The target is a DUF3874 domain-containing protein from Parabacteroides, possibly just one domain of it, and the binder is a 92-residue minibinder.

Target: MKITPSFYRISAEEDVFNRYYHKPLPNESVKTYSAAEIYRRLKQKSPESMRNVSVQRLAQTLSAIGIERIHTRYGNLYRVVSYPSQ

Starting binder: SEEVKAKIERIIRELGRKAGIKDSEIDMAVGNILPGNKYPIVVRIKKKYAEKFVEVIEEAVKGKEEDLRISAVPQGNDVYFNIHVKEKLVLQ

Computed backbone of the complex, before any changes:
């Protein structure tokens, strides 16, 4: 028997983010990016999926799925890890 | 809470062992509780264990599937699972 995903749909921004980034695992090199920087990177990788996504909506989604946010004097940064190239 | 996060880690390691995965072959991080009383979790295991790991999880949540969301991202010889689990499922 296979796990069936939740019956409700996930947002385009959550789906795209999960394809390219994950929350840090122990002892990994973490990158700290603003929501705007993550947005630019996701837009480059999947422009059609990101067509109707704003930076603000992406930031809300990152928080809702549990990506850690750091408050800095330059704004909010998110702690993420890119999947390795393979 | 830190107690619940520690319990989640113990449960995931137990599920891993049922799937034949040594504790040293599971990498995971459990995040802080989110709105909706759910915990975000990332788990990385070798791809060869992925099918059995999913089977073990499915059996463990049988009848309570709405309390757990899981998705998988294969990357080379690894699979990364993104899991969101309701606190009530952990504490039952």
């Amino acid at each position: 028997m296979k796990i069936t995903p939740s019956f409700y749909r996930i947002s385009a921004e959550e789906d795209v983010f999960n394809r390219y980034y994950h929350k840090p695992l122990p002892n990994e090199s973490v990158k700290t990016y603003s929501a705007a920087e993550i947005y630019r990177r996701l837009k480059q990788k999947s422009p059609e999926s990101m067509r109707n996504v704003s930076v603000q909506r992406l930031a809300q989604t990152l928080s809702a799925i549990g990506i850690e946010r750091i408050h800095t004097r330059y704004g909010n940064l998110y702690r993420v890890v890119s999947y390795p190239s393979q | 809470s830190e107690e619940v996060k520690a319990k989640i880690e113990r449960i995931i390691r137990e599920l891993g062992r049922k799937a034949g995965i040594k504790d040293s072959e599971i990498d995971m991080a459990v995040g802080n509780i989110l709105p909706g009383n759910k915990y975000p979790i990332v788990v990385r295991i070798k791809k060869k264990y992925a099918e059995k790991f999913v089977e073990v999880i499915e059996e463990a949540v049988k009848g309570k599937e709405e309390d757990l969301r899981i998705s998988a991202v294969p990357q080379g010889n690894d699979v990364y699972f993104n899991i969101h689990v309701k606190e009530k499922l952990v504490l039952q």

The site takes in the target's N-terminal stretch, the loop from His22 to Glu28, a helix end at Ile65 and Gly66, and Tyr83 near the C-terminus. All structures and binding effects here are computed, not measured. Each mutant is compared with the parent, the best design so far, and every substitution is in the binder.

## Mutant 1: Leu34

Leucine 34 to phenylalanine alters a loop residue that rests on the target's Ile65 and Gly66. The mutant is expected to be a much weaker binder. The ring keeps Gly66 but loses Ile65, and new contacts with target Tyr83 and Pro84 elsewhere do not compensate. Leucine's branched shape probably fits this helix end better.

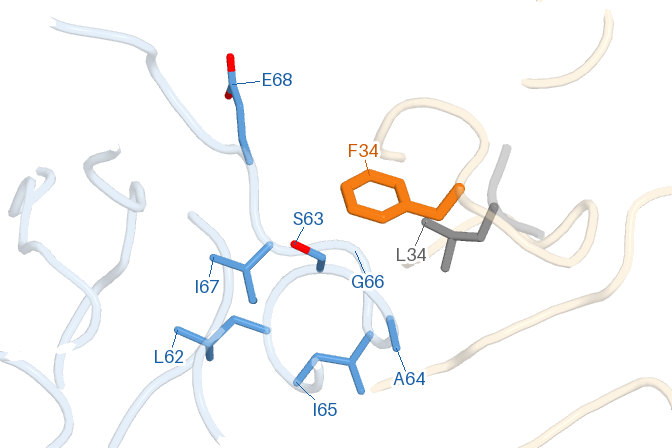
Leucine 34 to phenylalanine near Ile65 and Gly66, with the old side chain gray, the new one orange and target residues blue. Only one of the repeated predictions is pictured each time, with dashes for its possible hydrogen bonds; the text counts only contacts that most of the models share.

## Mutant 2: Leu34 and Pro40

Leucine 34 to arginine comes with proline 40 to leucine, at a strand position that also touches target Gly66. Together they are expected to give a weaker binder. Arg34 only grazes the target's Ser63, while Leu40 meets its Lys23. Both leave Gly66, which may matter, but their effects cannot be separated.

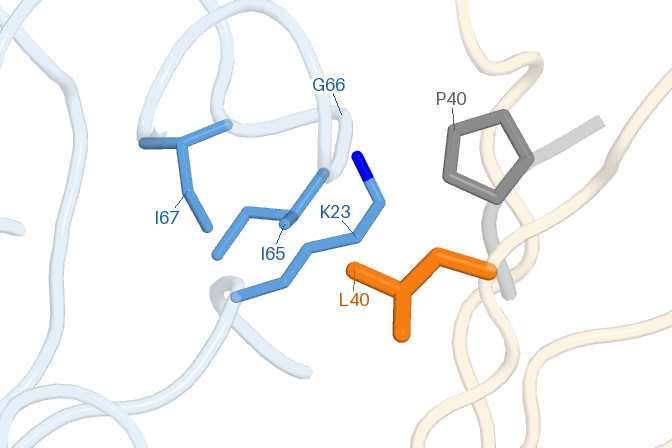
Proline 40 to leucine, with target Lys23, Ile65 and Gly66.

## Mutant 3: Leu34 and Glu55

Leucine 34 to aspartate puts a charge beside target Ile65, and glutamate 55 to aspartate shortens a helix residue with no steady target contact. A much weaker binder is expected. No reliable bound arrangement emerges. Aspartate suits both greasy patches and helices poorly, so either substitution could contribute.

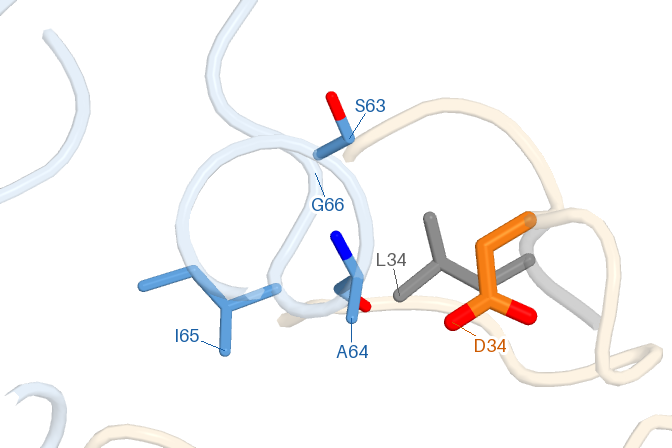
Leucine 34 to aspartate, beside target Ser63 through Gly66.

## Mutant 4: Leu34

Leucine 34 to tyrosine offers a hydroxyl-bearing ring to the target's Ile65 and Gly66. This is expected to be a weaker binder. Tyrosine keeps both contacts and adds target Ala64, suggesting that fit matters more here than covering extra surface.

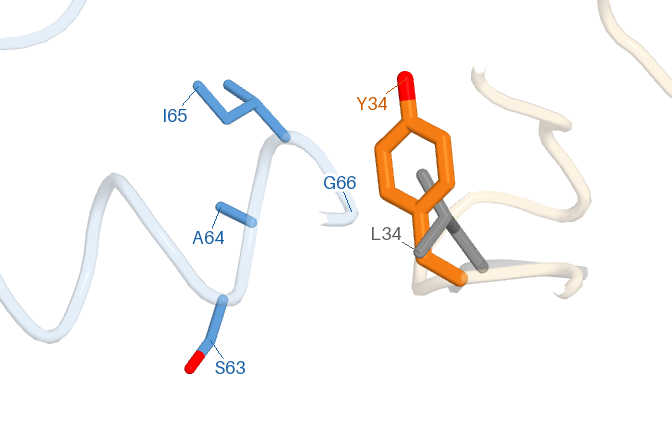
Leucine 34 to tyrosine, beside target Ser63 through Gly66.

## Mutant 5: Gln75

Glutamine 75 to phenylalanine replaces a polar residue on the third strand that lies against target Tyr83. The expectation is a weaker binder. The ring touches Tyr83 and also reaches target Pro84, so lost packing is no explanation. The position may prefer some polarity.

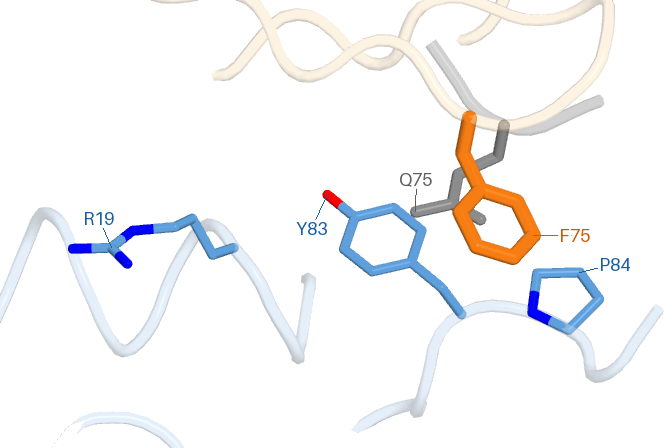
Glutamine 75 to phenylalanine, with target Arg19, Tyr83 and Pro84.

## Mutant 6: Ile41 and Gln75

Isoleucine 41 to valine trims a strand residue with no steady target contact, while glutamine 75 to histidine changes the neighbor of target Tyr83. The mutant is expected to be about as strong a binder as the parent, which stays in place. His75 packs against Tyr83 and Pro84 and hydrogen-bonds to the latter's backbone. A polar ring seems tolerated.

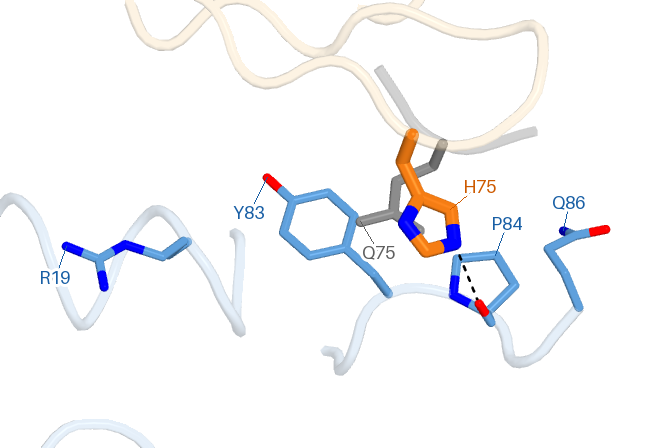
Glutamine 75 to histidine, with target Tyr83, Pro84 and Gln86.

## Mutant 7: Glu2 and Gln75

Glutamate 2 to arginine reverses a charge in the first helix, without steady target contact, and glutamine 75 to aspartate adds one beside target Tyr83. The pair is expected to make a much weaker binder. The complex cannot be modelled with confidence. Aspartate, being at the interface, is the likelier but unproven cause.

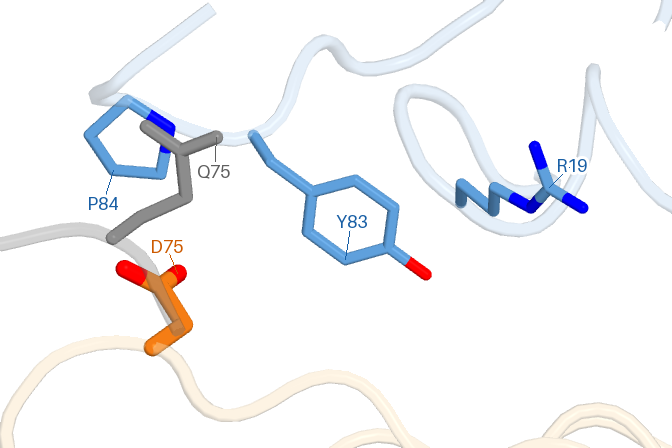
Glutamine 75 to aspartate, with target Arg19, Tyr83 and Pro84.

## Mutant 8: Glu58 and Tyr80

Glutamate 58 to arginine changes a helix residue that brushes target Thr4. Tyrosine 80 to arginine removes a fourth-strand ring lying against the target's His22, Leu25 and Tyr83. This mutant is expected to be a far weaker binder.

Arg58 meets target Phe7. Arg80 keeps His22 and Leu25, adding a hydrogen bond to His22 and a salt bridge to target Glu28. However, both it and binder Val73 lose Tyr83, and binder Val54 leaves target Ile3. The new polar bonds may be a poor trade for that packing, though neither substitution is isolated.

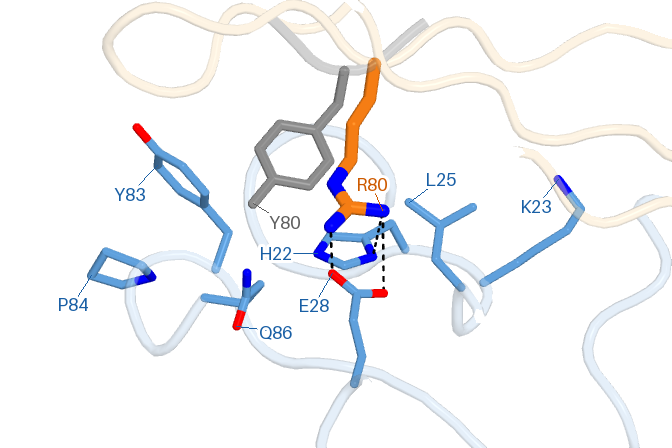
Tyrosine 80 to arginine, with target His22, Leu25, Glu28 and Tyr83.

## Mutant 9: Glu55

Glutamate 55 to leucine makes a helix position hydrophobic where there is no steady target contact. Expected binding strength is essentially unchanged, and the substitution is not kept. Leucine also finds no lasting partner, which probably explains the indifference.

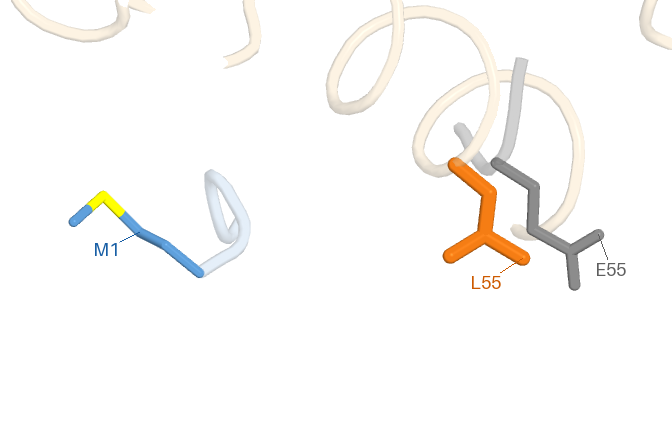
Glutamate 55 to leucine, with target Met1.

## Mutant 10: Arg69 and Gln75

Arginine 69 to threonine shortens a third-strand residue that leans on target Tyr8 and forms a salt bridge with target Glu14. Alongside it is glutamine 75 to leucine, next to target Tyr83. The result is expected to be a much weaker binder, with no dependable model of the complex. Losing either the charge or the amide could be responsible.

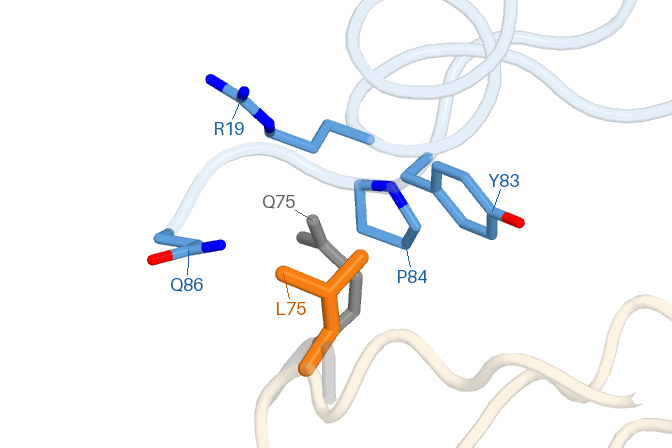
Glutamine 75 to leucine, with target Tyr83, Pro84 and Gln86.

## Mutant 11: Val73

Valine 73 to alanine shrinks another third-strand residue touching target Tyr83. A much weaker binder is expected. Alanine still touches the ring, so a missing contact does not explain this. Valine probably fills the space better, and its branched side chain also favors a strand.

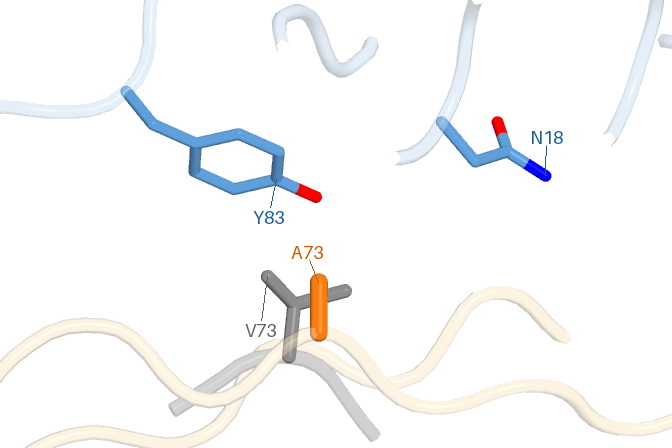
Valine 73 to alanine, with target Asn18 and Tyr83.

## Mutant 12: Arg44 and Glu58

Arginine 44 to tyrosine replaces a second-strand residue that lies on target Leu25 and pairs with target Glu28. Glutamate 58 to phenylalanine adds a ring near target Thr4. The combination is expected to be a far weaker binder. Its placement on the target is uncertain; the lost salt bridge and the added bulk are both plausible causes.

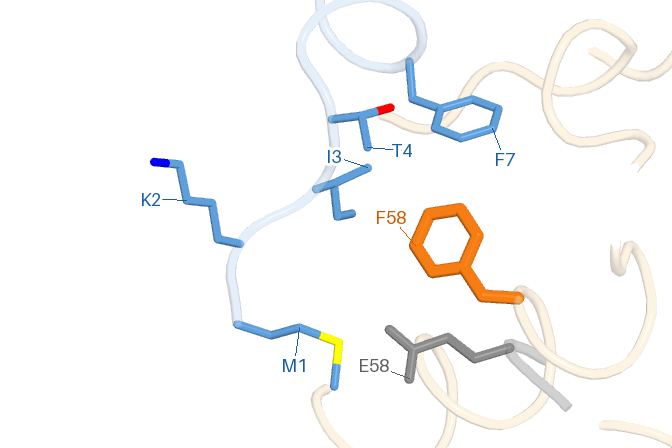
Glutamate 58 to phenylalanine, with target Ile3, Thr4 and Phe7.

## Mutant 13: Ala29 and Ile57

Alanine 29 to methionine enlarges a first-strand residue that skims the target from Lys23 to Pro26. Isoleucine 57 to tyrosine enlarges a helix residue without steady target contact. These are expected to yield a much weaker binder. No convincing complex is predicted, perhaps because of crowding at the interface or within the binder.

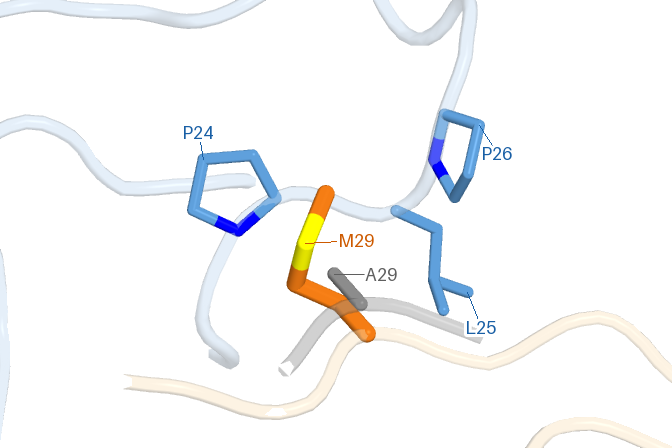
Alanine 29 to methionine, with target Pro24, Leu25 and Pro26.

## Mutant 14: Arg69 and Asn77

Arginine 69 to tyrosine changes the partner of target Tyr8 and Glu14, and asparagine 77 to phenylalanine changes a loop residue with no steady target contact. The mutant is expected to be a much weaker binder. Tyr69 touches target Tyr8 and Ile10 but gives up the salt bridge, and binder His84 loses its hydrogen bond to target Ile65. These losses may matter, though Phe77 could also disturb its loop.

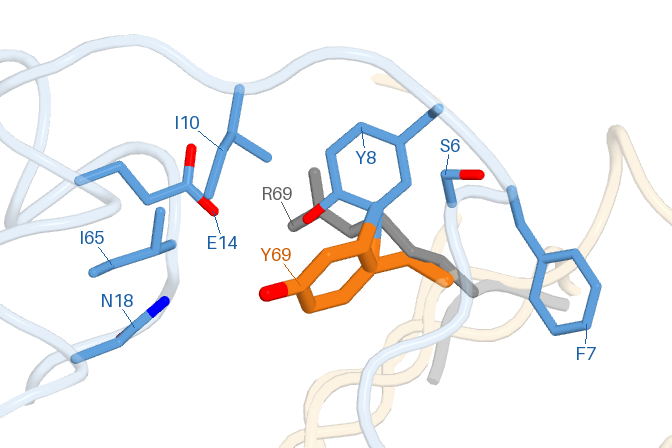
Arginine 69 to tyrosine, with target Tyr8, Ile10 and Glu14.

## Mutant 15: Leu34

Leucine 34 to arginine now appears alone, at the contact with target Ile65 and Gly66. It is expected to be a weaker binder. Arginine keeps Gly66 and hydrogen-bonds to the backbone of target Ser63, but leaves Ile65, and the hydrogen bond from binder His84 disappears. Again, leucine's compact hydrocarbon seems the better fit.

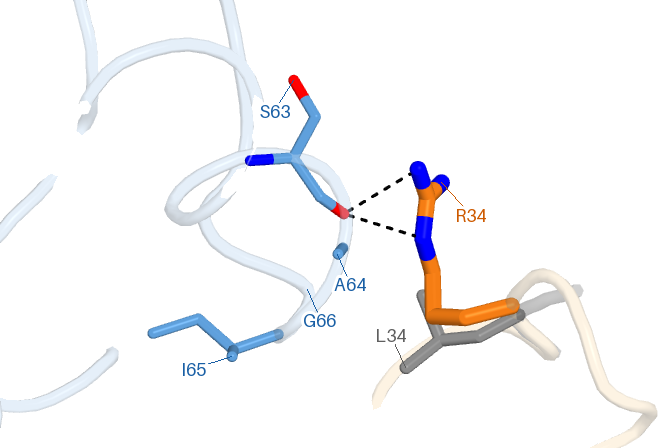
Leucine 34 to arginine, beside target Ser63 through Gly66.

## Mutant 16: Gln75

Glutamine 75 to leucine is tested by itself against target Tyr83. A far weaker binder is expected, with no trustworthy bound structure. This substitution could thus account for mutant 10 without any help from Thr69. As with phenylalanine, a purely hydrophobic side chain seems unsuitable here.

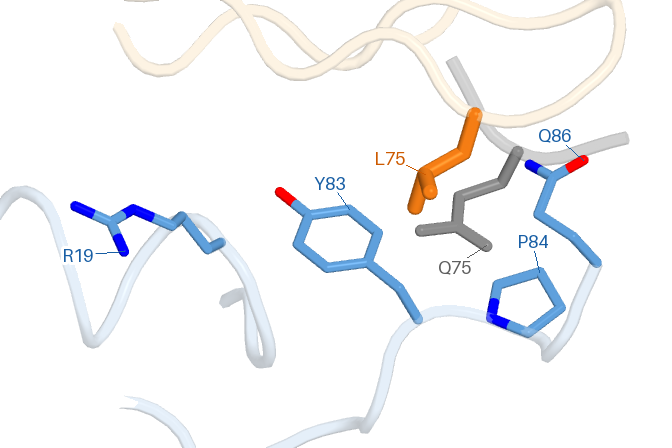
Glutamine 75 to leucine, with target Arg19, Tyr83 and Pro84.

## Mutant 17: Gln75 and His84

Glutamine 75 to histidine returns beside target Tyr83. It is joined by histidine 84 to phenylalanine, at a fourth-strand position that hydrogen-bonds to the backbone of target Ile65. This mutant is expected to be a stronger binder and becomes the parent.

His75 packs against the target's Tyr83, Pro84 and Gln86, hydrogen-bonding to the Pro84 backbone and to Gln86. Phe84 trades its hydrogen bond for hydrophobic contact with Ile65, while binder Pro40 leaves target Gly66. Mutant 6 hints that His75 may not suffice, but Phe84 is never tested alone, so the credit belongs to the pair.

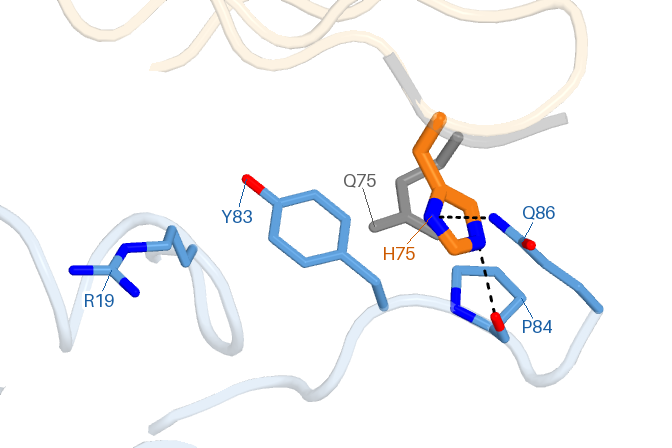
Glutamine 75 to histidine, with target Tyr83, Pro84 and Gln86.

## Mutant 18: Val42

On this new parent, valine 42 to glutamine lengthens a second-strand residue that touches target Lys23 and Leu25. The mutant is expected to be a stronger binder, and the substitution is kept. Glutamine retains both contacts, reaches target His22 and hydrogen-bonds to the Lys23 backbone. Binder Asp27 gains target Leu25, while binder Ala50 and Val79 lose target Met1. The amide probably helps by satisfying an exposed backbone group without sacrificing local packing.

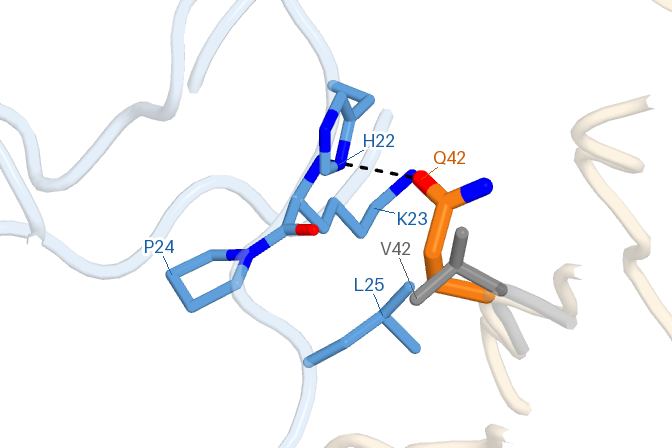
Valine 42 to glutamine, beside target His22 through Leu25.

## What this target wants

The best design is mutant 18, carrying Gln42, His75 and Phe84. It is expected to be a much stronger binder than the starting design, and its interface is predicted with confidence.

Final binder: SEEVKAKIERIIRELGRKAGIKDSEIDMAVGNILPGNKYPIQVRIKKKYAEKFVEVIEEAVKGKEEDLRISAVPHGNDVYFNIFVKEKLVLQ

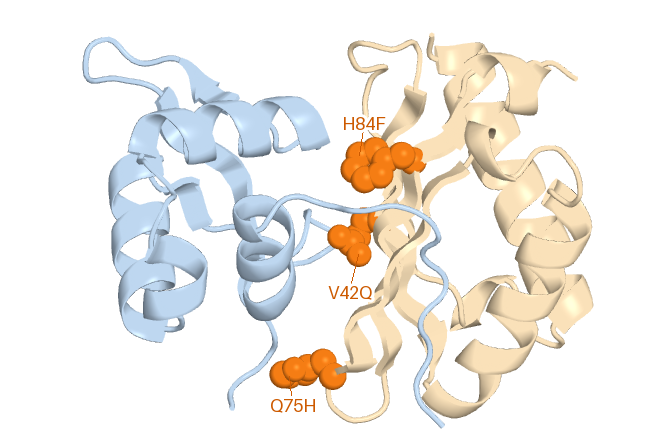
The final complex, with the target pale blue, the binder pale orange and side chains that differ from the start as orange spheres.

The predictions favor hydrophobic packing bordered by well-placed polar groups. At the target's Ile65 and Gly66, they favor binder Leu34, with Phe84 alongside. Around target Tyr83, they favor valine at 73 and a polar, uncharged residue at 75, with histidine preferred when paired with Phe84. The target loop around Lys23 suits Gln42, which both packs and hydrogen-bonds.

Binder Tyr80 and the salt bridges from Arg44 and Arg69 to target Glu28 and Glu14 look worth keeping, although they are only ever changed alongside other residues. The predictions argue against rings or charges at 34, purely hydrophobic residues at 75, shrinking Val73, and assuming that extra contacts alone make a better design.